# Tuning a minibinder for an ASCH domain-containing protein

The target is an ASCH domain-containing protein.

Target sequence: MAIITFSLTRDELLSGQKTVTRRDWKPSHMANWQRWYDEGRHIHDAYDRIPIAGGSKIAEIRLTERPYWEALENMPKDDLQAEGGMADSLEQFYDLVGLPPSHEVAVVRFELVEAEVAVC

Starting binder, the first parent sequence: HNYSREIAQAKTAKELLALFLNVMRKEKMTVKLRKEFRAKARRFLAETGSEDAEILLEYLQTVI

The two are predicted to dock like this:
């Protein structure tokens, strides 16, 4: 069962600010997430790290639409905040992800359902 | 401690994967280090076809 991790944007996920994430997935990995969405499985576990490196479940997220492919250069500017605000411009965002603007990535849109750890 | 230097000095994909997991366990991963791990893993994959390089690239797809 695949999980989705949020290490660098953990706090932004838990606050509800982060509502989109971009992933450099293989086509087969994308096909799995798209199939799960098509089958009605929209709620997934979010982890702060992969489990083999000591990660734990920190939240549940609900996908708000079917994951889709999009070239980084076509990223809406408003997504800079929705990704977690780690970049102030698209150019900075390309540097953060380490991929050229023409590279297609998986776009996963979601909302926080329940935070597991950051209750106060 | 200079993880960038350790990435550059890794001689095999197996060493690189072990270093990646250690940096993750210590919660020291950064965007810069992720980029360095990805670049080195791609080089190993291209040069040797290593399964460990493929595994590392798969883990990098699940980390921001």

Every structure and outcome here is computed, not measured.

## Trial 1

Binder Lys35 hydrogen-bonds to the backbone of target Asp95, and binder Tyr59 rests on target Ile50. What is the predicted effect of Lys35Leu with Tyr59Val on binding?

Strongly negative. No reliable bound structure emerges, so the parent sequence stays. Leucine's side chain cannot hydrogen-bond, and valine may be too short to replace the ring.

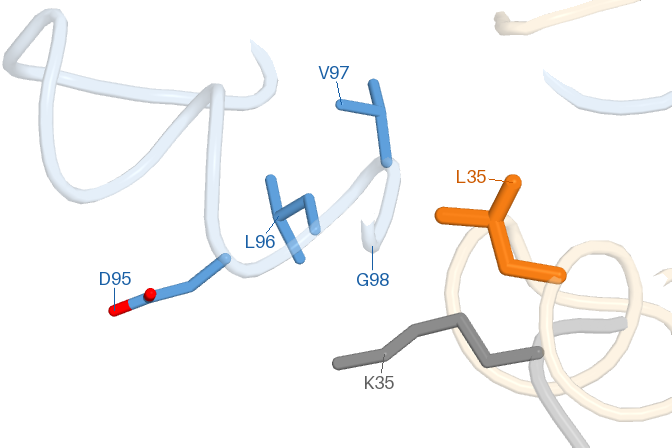
Lys35Leu, with the old side chain gray, the new one orange and target Asp95 through Gly98 blue. These views use one predicted model apiece and draw its polar contacts as dashes; only those that persist from model to model count as bonds in the text.

## Trial 2

Binder Leu21 grazes target Ile50, Ile52 and Ala53. Binder Arg25 hydrogen-bonds with target Arg49 and Ile52 and leans on Ala53. Would Leu21Ile with Arg25Asp be a gain or a loss?

A large predicted loss. The binder's placement becomes uncertain, and the pair is dropped. Short, acidic aspartate probably cannot reproduce arginine's bond to the target's Ile52 backbone.

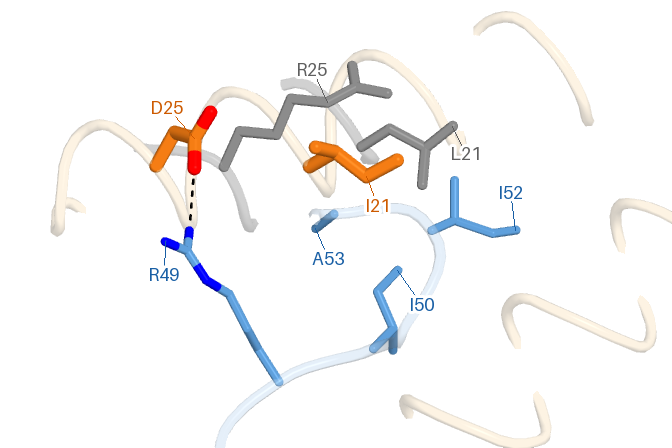
Arg25Asp and Leu21Ile beside target Arg49, Ile50, Ile52 and Ala53.

## Trial 3

Binder Arg25 and Lys35 reach the target backbone at Ile52 and Asp95, respectively. Does Arg25Leu with Lys35Arg impair binding?

Yes, predicted binding is severely impaired. Neither mutation is kept, and new contacts are uncertain. Position 35 keeps its charge, making Arg25Leu the likelier cause, though it is not tested alone.

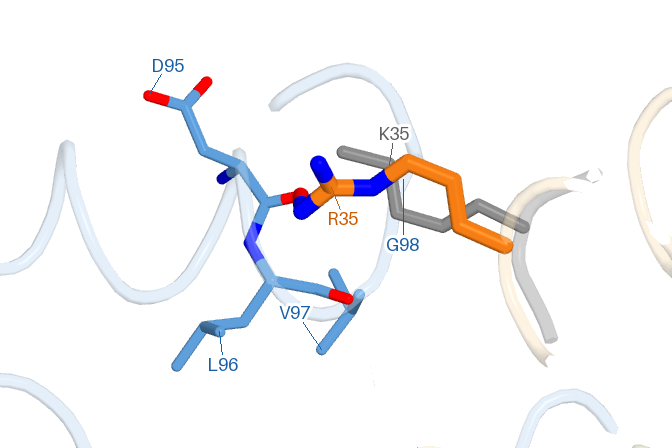
Lys35Arg near target Asp95 through Gly98.

## Trial 4

Binder Leu21 skims the target around Ile50, while binder Thr62 brushes target Thr5 and Arg23. Does Leu21Glu with Thr62Tyr compromise binding?

Yes, modelled binding is compromised. With no dependable complex, the parent sequence stands. A charge may sit poorly beside the target's isoleucines, or tyrosine may crowd its neighbours.

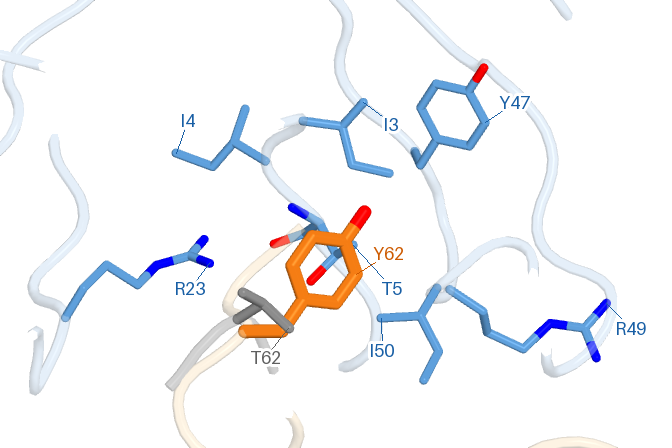
Thr62Tyr overlaid on the parent's pose, near target Thr5, Arg23 and Ile50.

## Trial 5

Binder Arg25 and Tyr59 share one target loop, touching its Ile52 and Ile50, respectively. Would Arg25Gln with Tyr59Asn hurt how the binder sticks?

Yes, it is predicted to hurt badly. No convincing arrangement appears, and both are discarded. These smaller amides may cover the nonpolar loop residues poorly.

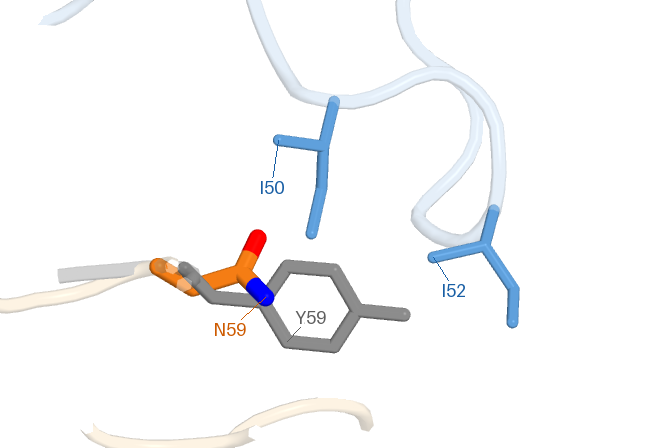
Tyr59Asn overlaid on the parent's pose, beside target Ile50 and Ile52.

## Trial 6

Binder Lys35 and Arg38 hydrogen-bond to the target backbone at Asp95 and Val97. How does Lys35Tyr with Arg38Phe affect recognition?

Predicted recognition suffers. The binding geometry is unclear, and the pair is rejected. Rigid rings probably substitute poorly for flexible donors that can reach backbone carbonyls.

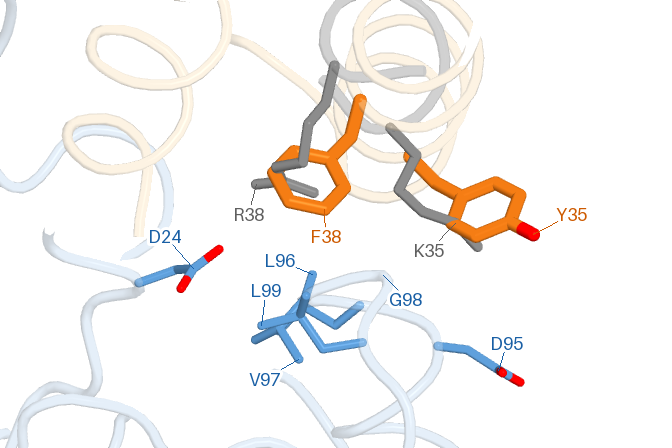
Arg38Phe and Lys35Tyr near target Asp24 and Asp95 through Leu99.

## Trial 7

Binder Met24 lies against target Arg49 and bonds to it through its own backbone, while binder Arg38 reaches target Val97. What effect should Met24Lys with Arg38Ile have?

A negative one, in the prediction. The interface is poorly defined, and neither is retained. Lysine may repel target Arg49, while isoleucine gives up side-chain hydrogen bonding.

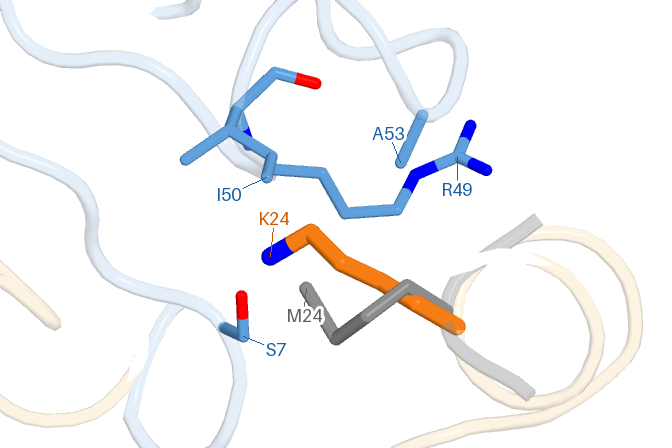
Met24Lys overlaid on the parent's pose, near target Ser7, Arg49, Ile50 and Ala53.

## Trial 8

Binder Thr30 just reaches target Leu8, and binder Thr62 lightly meets target Thr5 and Arg23. Would Thr30Glu with Thr62Tyr be a gain or a loss?

A predicted loss, so the parent sequence remains. No trustworthy complex emerges, and such faint original contacts explain little. Tyr62 also features in trial 4, but is never isolated.

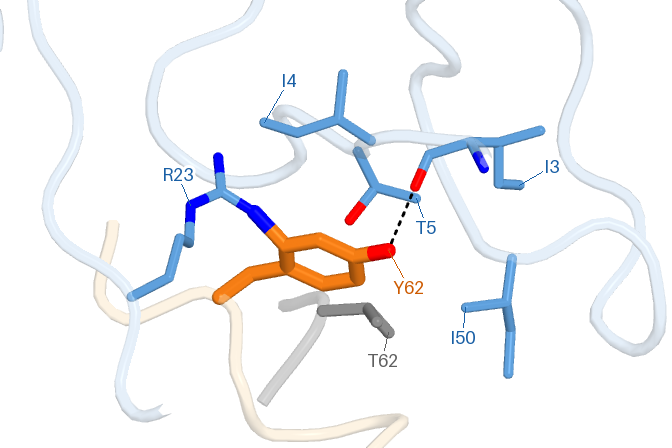
Thr62Tyr near target Ile3, Thr5, Arg23 and Ile50.

## Trial 9

Binder Arg42 forms a salt bridge with target Asp24, and binder Gln61 sits against target Asp24 and Trp25. Does Arg42Gln with Gln61Ile impair binding?

Yes, computed binding is impaired. The binder cannot be reliably placed, and both are dropped. Removing a positive charge and adding a greasy side chain may suit this acidic spot poorly.

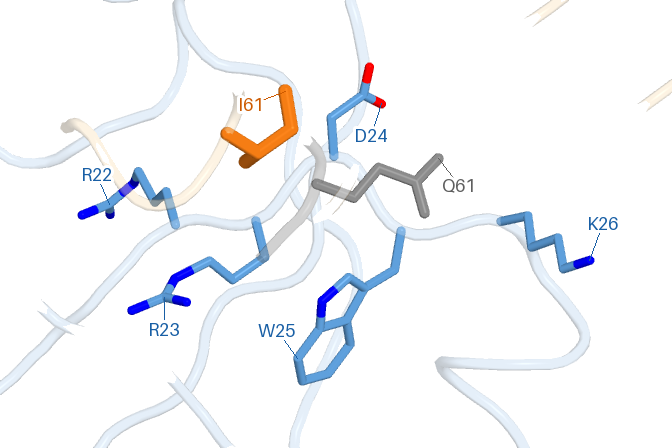
Gln61Ile beside target Arg22 through Lys26.

## Trial 10

Binder Phe20 and Thr30 make glancing contact with target Ile50 and Leu8, respectively. Does Phe20Arg with Thr30Phe compromise binding?

Yes, predicted binding falls sharply. No clear pose remains, and the pair is set aside. The contacts do not explain this, though Phe20 might support the binder's own fold.

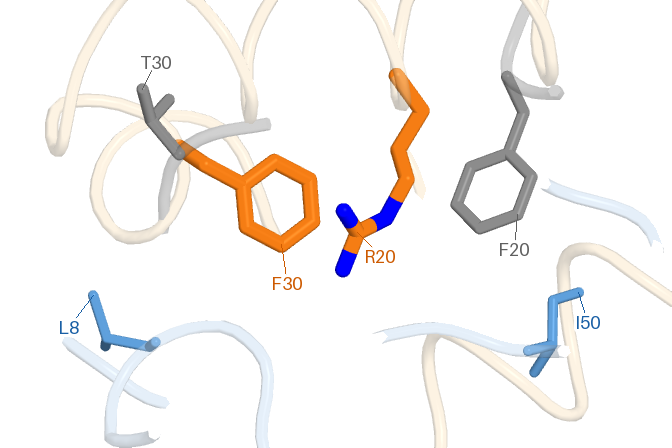
Thr30Phe and Phe20Arg with target Leu8 and Ile50.

## Trial 11

Binder Leu21 lies loosely against the target's Arg49 to Ala53 loop, where binder Arg25 hydrogen-bonds. Would Leu21Asn with Arg25His hurt binding?

Yes, it is expected to hurt greatly. New contacts are uncertain, and neither is adopted. Histidine may lack arginine's reach, and asparagine may weaken the helix.

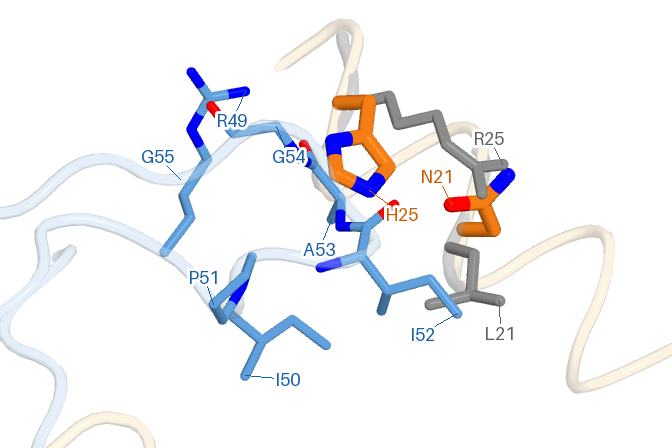
Arg25His and Leu21Asn overlaid on the parent's pose, along target Arg49 through Gly55.

## Trial 12

Binder Val31 nestles against target Leu8 and Leu96, while binder Arg42 pairs with target Asp24. How does Val31Ile with Arg42Lys affect recognition?

Predicted recognition looks essentially the same, and the parent sequence stays. Ile31 touches both leucines, while Lys42 loses the salt bridge and only brushes target Leu99. That bridge seems dispensable, unless isoleucine compensates.

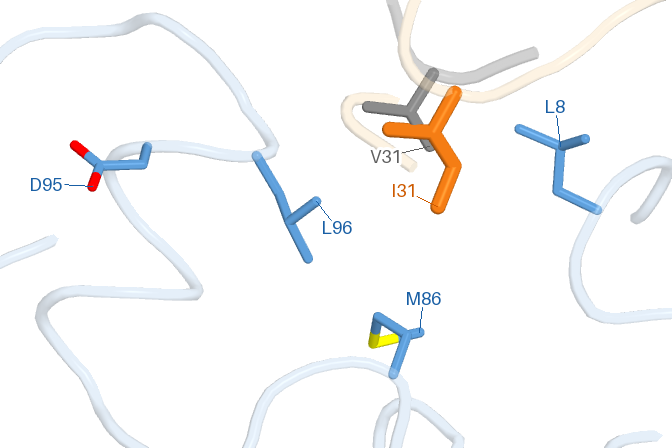
Val31Ile among target Leu8, Met86, Asp95 and Leu96.

## Trial 13

Binder Gln61 touches target Asp24 and Trp25, and binder Val63 scarcely meets target Arg23. What is the effect of Gln61Asp with Val63Leu?

Strongly positive, in the prediction, and this variant becomes the parent sequence. Asp61 contacts target Arg23 and Asp24, bonding to the latter's backbone. Leu63 settles against target Ser7 and Leu8 with backbone-to-backbone hydrogen bonds.

Binder Arg34 and Arg38 gain bonds to the target backbone at Leu96 and Gly98. Meanwhile, binder Val31 leaves target Leu8, and the binder's Lys35 hydrogen bond and Arg42 salt bridge disappear. Anchoring the binder's C-terminal end plausibly outweighs these losses, though neither mutation is isolated.

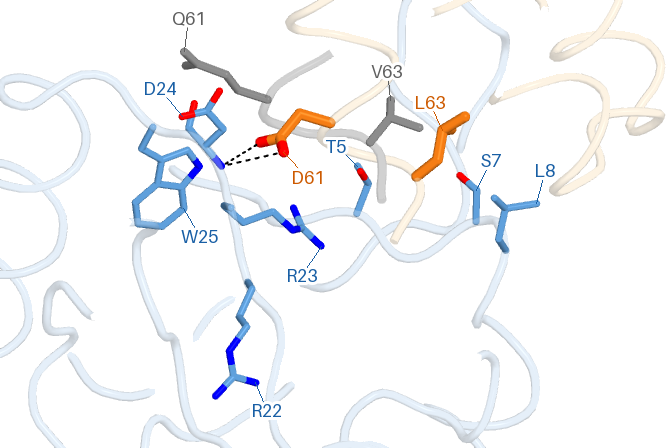
Val63Leu and Gln61Asp with target Ser7, Leu8, Arg23 and Asp24.

## Trial 14

Binder Phe20 grazes target Ile50. Binder Ile64 rests on target Leu96 and Val97, its backbone bonding to target Thr9 and Lys18. Would Phe20Tyr with Ile64Gln be a gain or a loss?

A large predicted loss. No dependable pose survives, and both are discarded. Each adds polarity where nonpolar packing may matter.

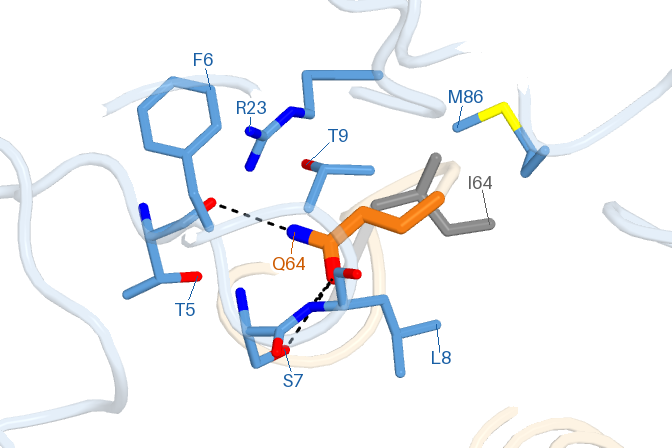
Ile64Gln near target Thr5 through Thr9, Arg23 and Met86.

## Trial 15

Binder Glu27 forms a salt bridge with target Arg49, and binder Asp61 contacts target Arg23 and Asp24. Does Glu27Gly with Asp61Gln impair binding?

Yes, modelled binding is greatly impaired, so neither is kept. Gly27 makes no lasting contact, while Gln61 hydrogen-bonds with target Asp24 and Trp25. Among other shifts, binder Arg34 and Arg38 lose their recently gained bonds. Since position 61 stays engaged, the missing salt bridge is the likelier cause.

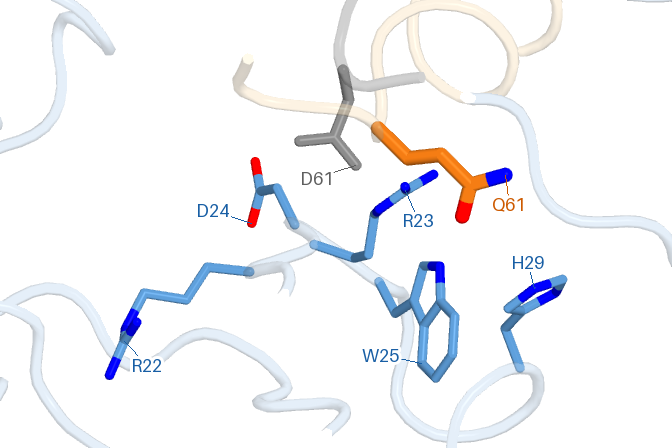
Asp61Gln beside target Arg22 through Trp25 and His29.

## Trial 16

Binder Arg25 still bonds to the target's Ile52 backbone, and binder Lys35 now forms a salt bridge with target Asp95. Does Arg25Lys with Lys35Tyr compromise binding?

Yes, predicted binding is badly compromised. The complex becomes uncertain, and the parent sequence stands. Tyrosine cannot form the salt bridge, and lysine may be a poor stand-in for arginine's broad hydrogen-bonding tip.

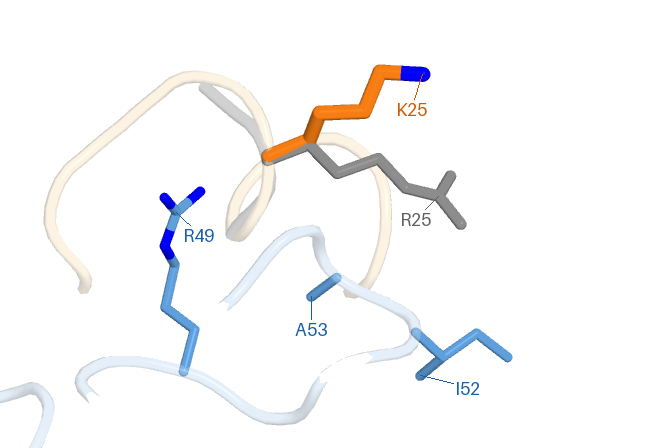
Arg25Lys overlaid on the parent's pose, beside target Arg49, Ile52 and Ala53.

## Trial 17

Binder Arg34 and Asp61 hydrogen-bond to the target backbone at Leu96 and Asp24, respectively. Would Arg34Met with Asp61Gln hurt how the binder sticks?

No, it is predicted to help, and both enter the parent sequence. Met34 lies against target Leu96, and Gln61 keeps the bond to target Asp24. Binder Arg38 shifts its bonding to the target backbone at Asp95 and Leu96, while binder Arg42 takes over at target Gly98.

Methionine plausibly suits the target's nonpolar leucine, though the mutations are not separated. Glutamine's acceptance here also points toward Glu27Gly as the problem in trial 15.

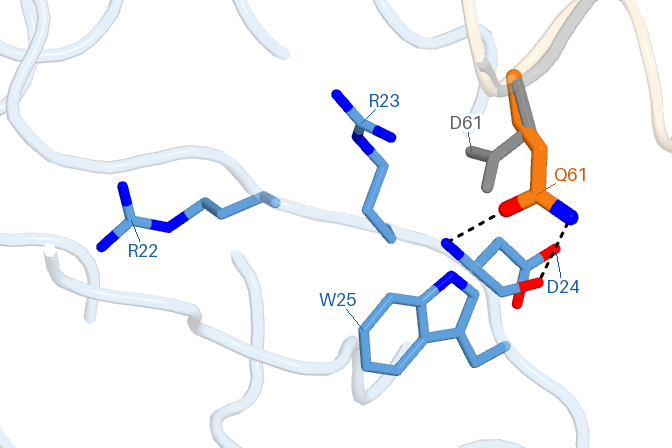
Asp61Gln beside target Arg22 through Trp25.

## Trial 18

Binder Arg38 bonds to target Asp95 and Leu96, while binder Ile64 engages target Thr9, Lys18 and Leu96. How does Arg38Met with Ile64Val affect recognition?

Predicted recognition suffers greatly, and both are rejected. Met38 merely rests on target Val97, Val64's backbone bonds to target Thr21 instead, and binder Val31 leaves target Leu96. Lost hydrogen bonds and looser packing around that leucine probably both contribute.

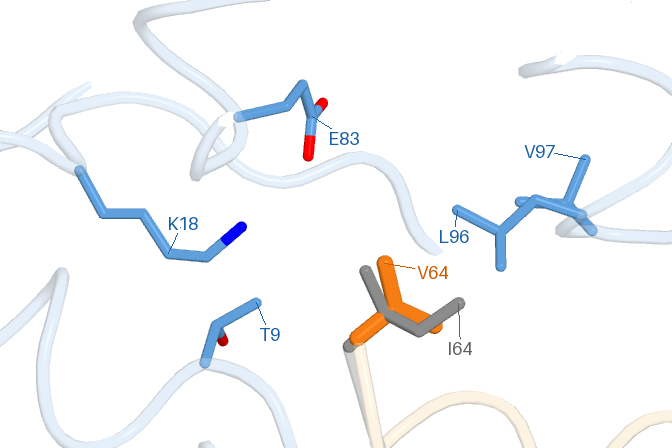
Ile64Val among target Thr9, Lys18, Glu83, Leu96 and Val97.

## What the predictions favor

The best design comes from trial 17. It differs from the start by Arg34Met and Val63Leu and is predicted to bind far better, with a confidently modelled interface.

Final sequence: HNYSREIAQAKTAKELLALFLNVMRKEKMTVKLMKEFRAKARRFLAETGSEDAEILLEYLQTLI

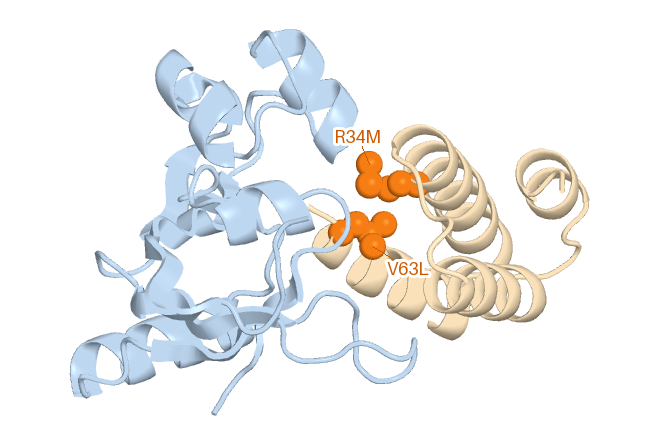
The final complex, with the target pale blue, the binder pale orange and side chains that differ from the start as orange spheres.

Because mutations come in pairs, individual preferences are inferences. At the target's Arg49 to Ala53 loop, the predictions favor a binder with arginine at 25, acidic Glu27, and Met24 and Tyr59 for packing. Along target Asp95 to Gly98, they favor nonpolar binder residues at 31 and 34, positive Lys35, and a long hydrogen-bond donor at 38.

At the binder's C-terminal end, they favor glutamine or aspartate at 61 beside target Asp24. Binder Leu63 and Ile64 cover target Leu8 and Leu96 while their backbones hydrogen-bond to the target.

The predictions argue against replacing binder Arg25, even with lysine, or removing the charges at 27, 35 and 38. They also discourage added polarity at 20, 21 or 64, and tyrosine at 62.